# Minibinder design against a Halocatena DUF5783 family protein

Target, a DUF5783 family protein from Halocatena (possibly a single domain): MTEFDPERFEDKYVHYFPELQEAYKRAFETMNEQYDSQLIHAIDQQVLNESEPFYDDGFTIELPEDPTERVSGVVVSDDKVDRVLDRYVTELRRELAAVFDLEPTEDQHEK

Starting binder: SEEEMFEKIMELLEEILEEAKKIGNEEAAEKLERMMENLKKSYKKGELHSRLLGKFVEKVLEIKEEVNKESQ

In silico complex, binder last:
């Protein structure tokens, strides 16, 4: 079990790459089970592939600009893409906390 | 393939590690060895995927650039 150190997370690709890979994989699998697989693959490939996790009293996920507009090749409304993306990011933050044995973040009250 | 990505990145890491050792940059060598070990861990677990792999490679190339500047 890897001890979590916020200072080491600033250089996360040196120190925590396996944990990051595991968290992203777990979030994808959870979302892929709960939602349309084509939509989840599109979000993963077109949005989350360009995302980056940060830590400051909880995990946050930096997304590319205009993330909903990047999702193409699926037949769903922008409103649904927004909702599913929001849930995916929430799940990803939860999985990041889990791989480091931390408590889930309480910074986001609306989920 | 996942195997091809793993092998290509490991070859890059090994090349840069040799360069870092030749010029005596112990800090770069330690980081590269840790990154190699971590890449192997993800690969052995079947968890190596394109997610964040680009960011990982960017970090590797950043270290390569630091090593090259020192050797000039």
């Amino acid at each position: 079990m890897t001890e979590f150190d916020p200072e080491r997370f600033e250089d996360k690709y040196v120190h925590y790459f396996p944990e990051l890979q595991e968290a992203y994989k777990r979030a994808f699998e959870t979302m892929n089970e709960q939602y349309d697989s084509q939509l989840i693959h599109a979000i993963d490939q077109q949005v989350l592939n360009e995302s980056e996790p940060f830590y400051d009293d909880g995990f946050t996920i930096e997304l590319p600009e205009d993330p909903t507009e990047r999702v193409s090749g699926v037949v769903v409304s922008d409103d649904k893409v927004d909702r599913v993306l929001d849930r995916y990011v929430t799940e990803l933050r939860r999985e990041l906390a889990a791989v480091f044995d931390l408590e889930p973040t309480e910074d986001q009250h609306e989920k | 393939s996942e195997e091809e990505m793993f092998e290509k990145i490991m070859e890059l890491l090994e090349e840069i590690l040799e360069e870092a050792k030749k010029i005596g940059n112990e800090e770069a060598a330690e980081k590269l060895e840790r990154m190699m070990e971590n890449l192997k861990k993800s690969y052995k677990k079947g968890e190596l995927h394109s997610r964040l792999l680009g960011k990982f490679v960017e970090k590797v190339l950043e270290i390569k650039e630091e090593v090259n500047k020192e050797s000039q």

All structures and binding outcomes here come from prediction rather than measurement.

## R34E

R34E, in binder helix 2, scores level with the starting design, which remains the current lead. Arginine rests against target V14 and H15. Glutamate keeps that packing and adds a salt bridge to target R8 and a hydrogen bond to H15, without evident benefit.

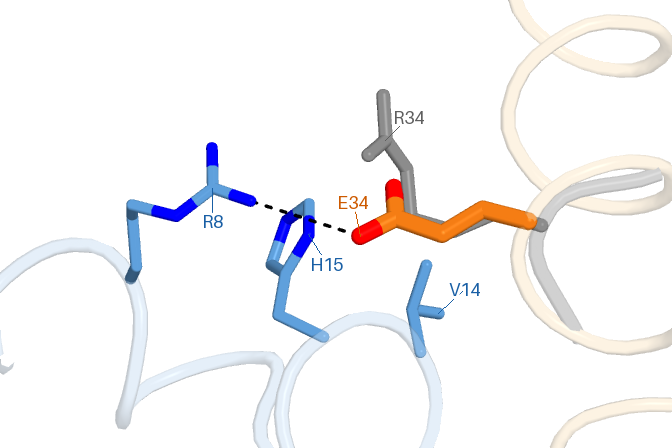
R34E near target R8, V14 and H15, with the old side chain gray, the new one orange and target residues blue. Only one of the repeated predictions is pictured each time, with dashes for its possible hydrogen bonds; only those that persist from model to model count as bonds in the text.

## K31M, R51A, K55M

This variant, altering helices 2 and 3, comes out far behind in the prediction and is dropped. The mutations remove salt bridges to target D11, D44 and E52, respectively. A51 also gives up target Q21, Y24 and F28, touching only N49. The lost charge pairing and bulk probably both matter.

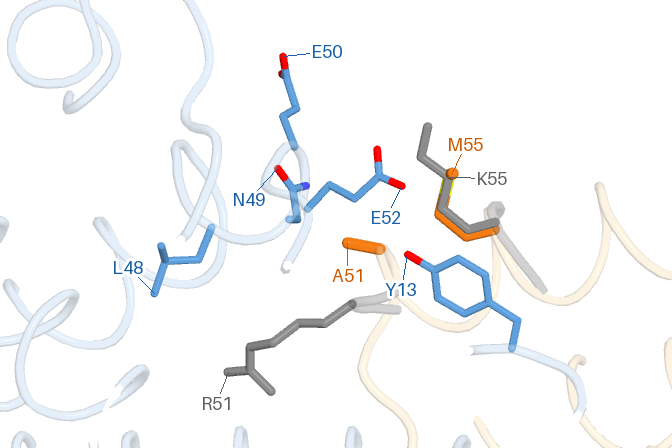
R51A and K55M near target Y13, N49 and E52, with the old binder overlaid on the new pose.

## N38G, S42A, E47N, R51Y

Together these mutations score about even with the current lead and are not kept. In helix 2, G38 loses a hydrogen bond to the backbone of target V14, while A42 settles against target F17 and Q21. N47 removes a negative charge near target E22, and Y51 replaces the salt bridge to target D44 with a hydrogen bond. Gains and losses may cancel.

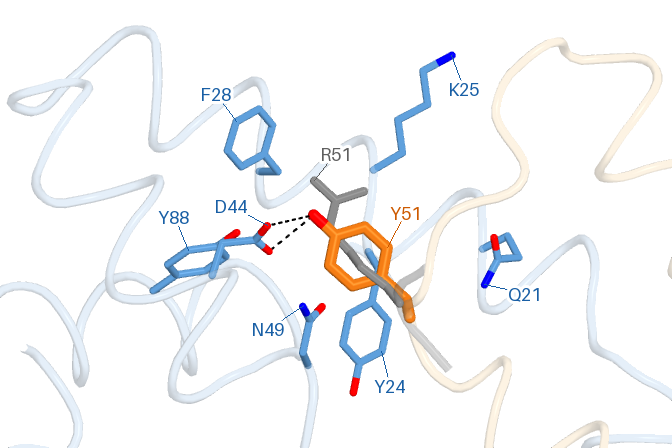
R51Y among target Q21, Y24, F28 and D44.

## E47N

E47N, in the loop between helices 2 and 3, comes out ahead in the prediction and becomes the current lead. Glutamate sits near the like charge of target E22, whereas neutral asparagine hydrogen-bonds to both E22 and K25. Binder H49 also gains contacts with target Q21. Relief of charge repulsion is a likely explanation.

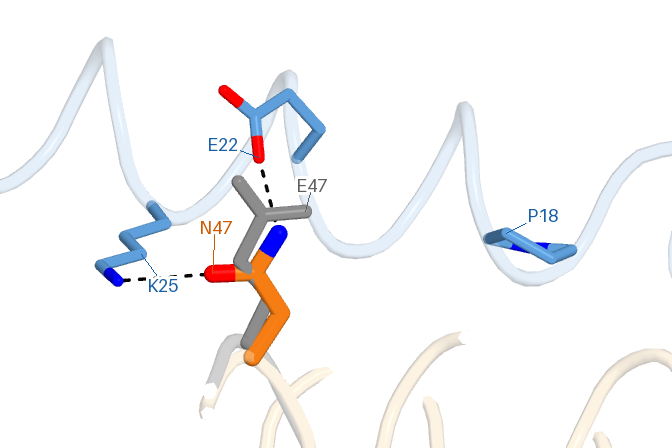
E47N beside target E22 and K25.

## L48T

The loop mutation L48T is disfavored by the calculation and discarded. Leucine only grazes target F17 and Q21, and threonine makes no lasting contact. Binder H49 loses its new contacts with Q21, suggesting that the leucine helps position the loop.

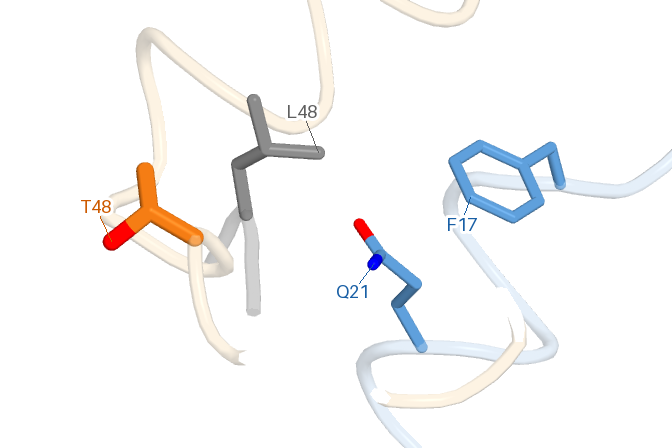
L48T near target F17 and Q21.

## R51Y, L53V, F56M

These helix 3 mutations score below the current lead, which stands. Y51 lies against target Y24 and N49 and bonds to the backbone of S51, but lacks arginine's links to Q21 and D44. M56 still covers target F17, while the shorter V53 pulls back from it. No single mutation can be blamed.

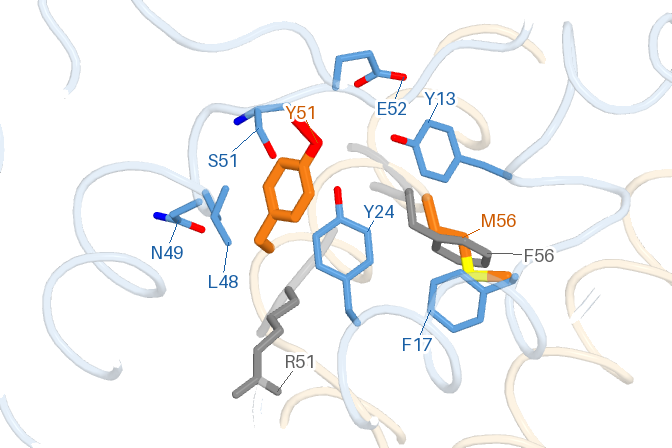
R51Y and F56M near target F17, Y24, N49 and S51.

## K45F, R51A, L53M, K55L

The calculation disfavors this variant, and it is set aside. F45, in helix 2, merely brushes target K25, and M53 retains leucine's contact with target F17. A51 and L55 forfeit the salt bridges to target D44 and E52, again hinting that this acidic region wants polar partners.

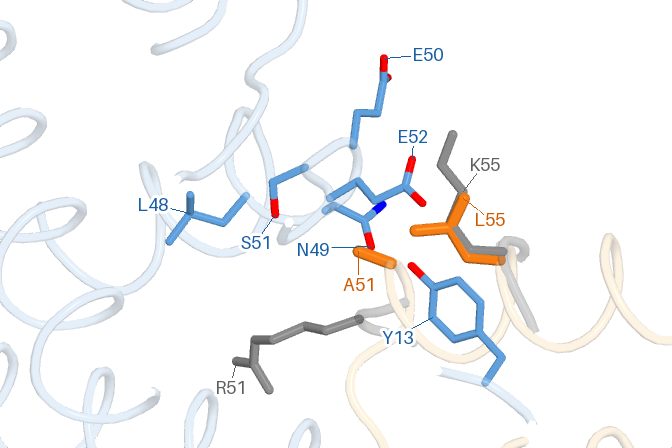
R51A and K55L near target Y13, N49 and E52, with the old binder overlaid on the new pose.

## L48M

L48M scores far below the current lead and is rejected. Methionine, like leucine, hardly reaches the target, yet binder H49 and R51 each lose a hydrogen bond to target Q21. The direct contacts cannot explain so large a drop; leucine's shape may support the loop.

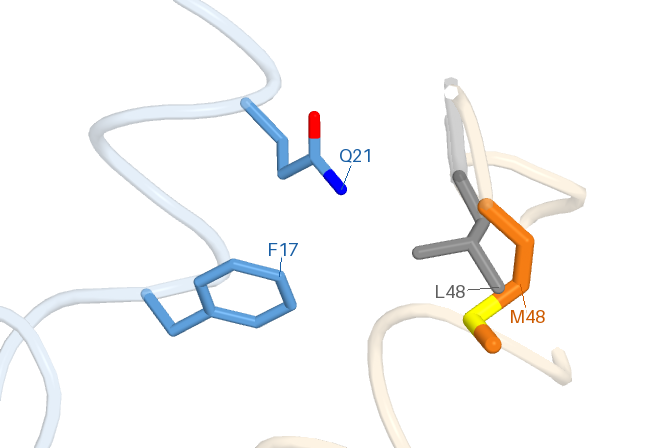
L48M near target F17 and Q21.

## R34A, L39A, L48A, K59E

This combination comes out far behind in the prediction and goes no further. A34 and A39 give up packing on target H15 and F17, respectively. A48 bonds to target Q21 through its backbone, but binder H49 lets go of that residue. In helix 3, K59E turns a salt bridge with target D11 into a like-charge encounter, plausibly part of the cost.

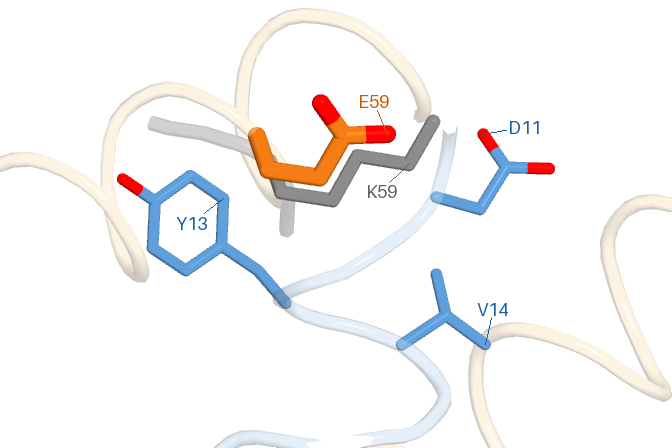
K59E near target D11, Y13 and V14.

## R34E, H49L, R51Y

This variant is favored by the calculation and becomes the current lead. E34 pairs with target R8 and H15. In the loop, L49 keeps its backbone bond to target Q21 and adds hydrophobic contact with Y24. Y51 hydrogen-bonds to target D44 and lies against the target's Y24, L48 and N49. Binder N47 loses its hydrogen bonds. Since R34E alone makes no clear difference, the joint packing of L49 and Y51 may be responsible, though neither is tested separately.

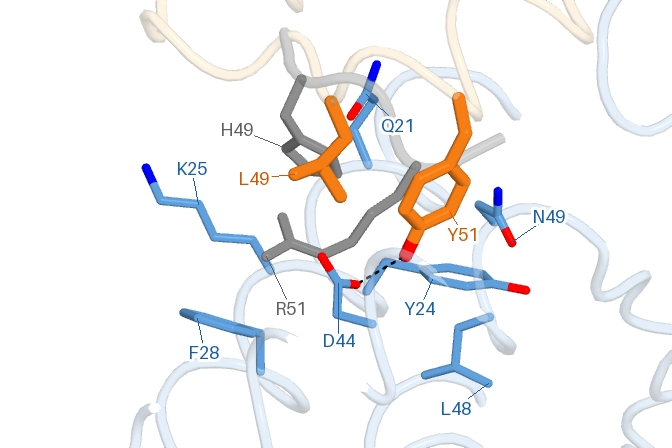
H49L and R51Y near target Q21, Y24, D44, L48 and N49.

## L49I, L53V, K59R, K69R

These mutations score above the current lead and are all carried forward. I49 extends its packing from target Y24 to Q21 and K25, and the backbone of binder N47 now bonds to K25. In helix 3, R59 preserves the salt bridge to target D11, V53 stays marginal, and R69 has no stable target contact. A closer loop fit is a plausible reason, although the mutations are not isolated.

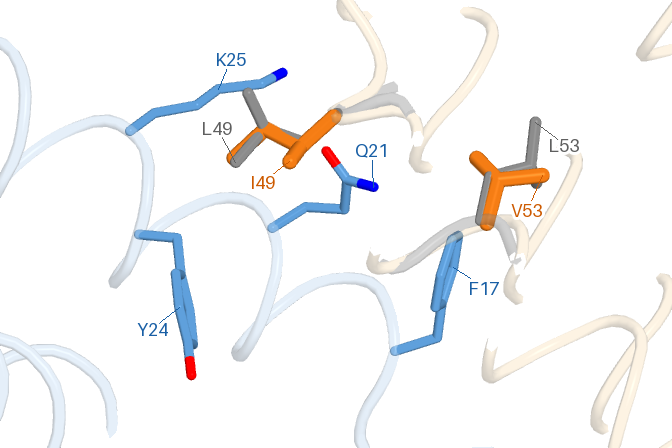
L49I and L53V near target F17, Q21, Y24 and K25.

## L39Y

With L39Y in helix 2, the prediction is essentially unchanged, so leucine stays. Both side chains lie against target F17, and the aromatic ring finds no new partner.

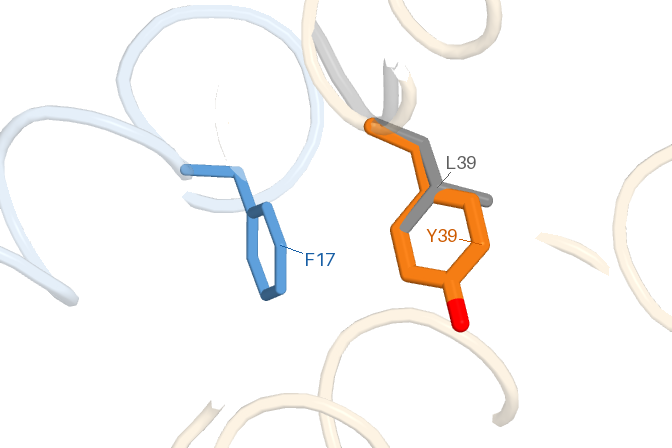
L39Y beside target F17.

## Y51E

Y51E comes out behind in the prediction, and tyrosine is retained. Glutamate loses the packing on target Y24 and L48 and brings a negative charge close to D44 in place of a hydrogen bond. The binder loop also loses its backbone bonds to target K25. Repulsion and reduced packing probably both contribute.

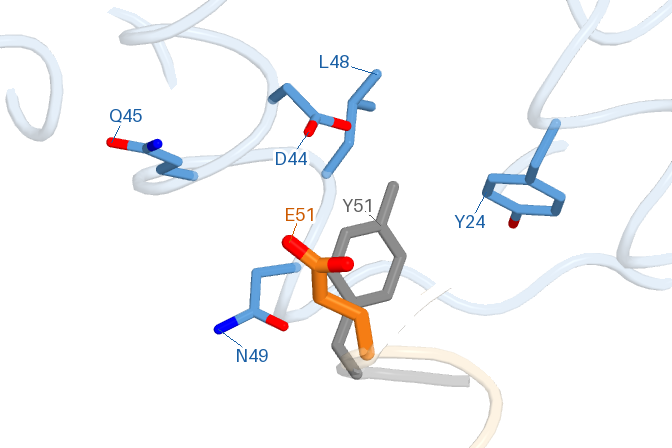
Y51E near target Y24, D44, L48 and N49.

## N38V, G46W, I49H

The calculation strongly disfavors this variant, leaving the current lead in place. V38 cannot make asparagine's hydrogen bonds to the backbone of target V14 and H15. In the loop, W46 loses glycine's backbone bond to target K25. H49 reaches target F28 and D44 but abandons Q21 and K25. Bulk replacing a flexible glycine may distort the loop, though any of these mutations could contribute.

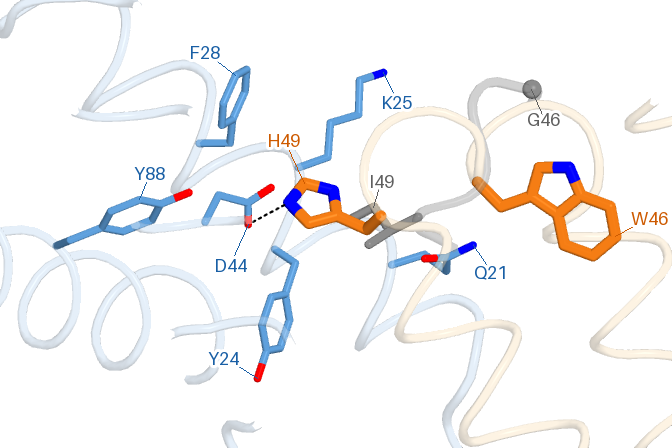
I49H and G46W near target Q21, Y24, K25, F28 and D44.

## F56Y

F56Y, in helix 3, scores on a par with the current lead and is not adopted. Either ring packs against target F17, and the added hydroxyl makes no new bond to the target.

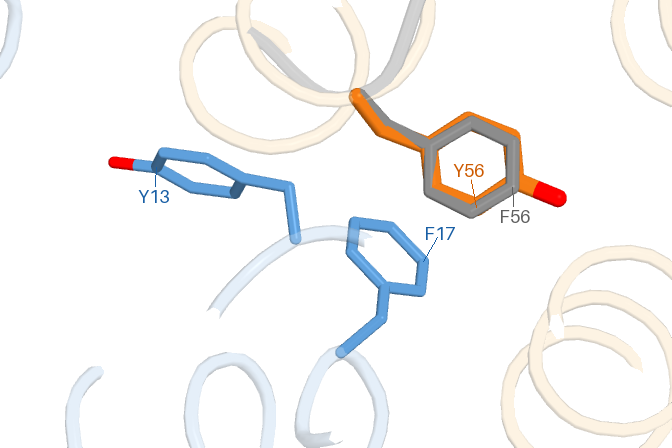
F56Y near target Y13 and F17.

## E34D

E34D comes out about even in the prediction, so glutamate stays. The shorter aspartate loses the salt bridge to target R8 and the contacts with H15. As with R34E, these interactions appear to count for little.

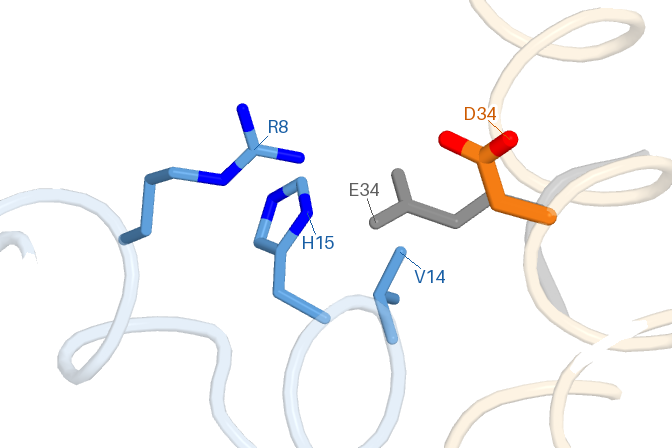
E34D near target R8, V14 and H15.

## The final design

The best design carries R34E, E47N, H49I, R51Y, L53V, K59R and K69R. It scores far above the starting binder, with a confidently predicted interface.

Final binder: SEEEMFEKIMELLEEILEEAKKIGNEEAAEKLEEMMENLKKSYKKGNLISYLVGKFVERVLEIKEEVNRESQ

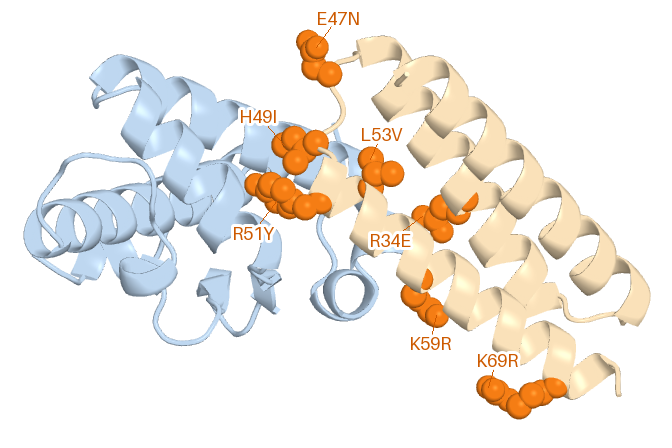
The final complex, with the target pale blue, the binder pale orange and side chains that differ from the start as orange spheres.

## What the target wants

The predictions favor a binder loop fitted closely to target Q21, Y24 and K25. The best version has glycine at binder position 46, neutral asparagine at 47, leucine at 48 and hydrophobic isoleucine at 49, with backbone hydrogen bonds to Q21 and K25. Binder L48 is best left alone despite its slight contact. Position 51 suits a large side chain, tyrosine or arginine, that can pack on target Y24 and donate a hydrogen bond to D44.

Along the helices, binder M35, L39, L52 and F56 cover target V14, F17 and L20, while binder N38 bonds to the target backbone. Positive side chains at binder 31, 55 and 59 pair with target D11 and E52, although the evidence for keeping them comes only from combined mutations. Position 34 is tolerant, and 39 and 56 accept tyrosine.

The calculations disfavor acidic side chains facing target E22 or D44, and probably D11. Alanine at binder 51 and tryptophan at 46 appear only in variants that score lower, so both are best avoided.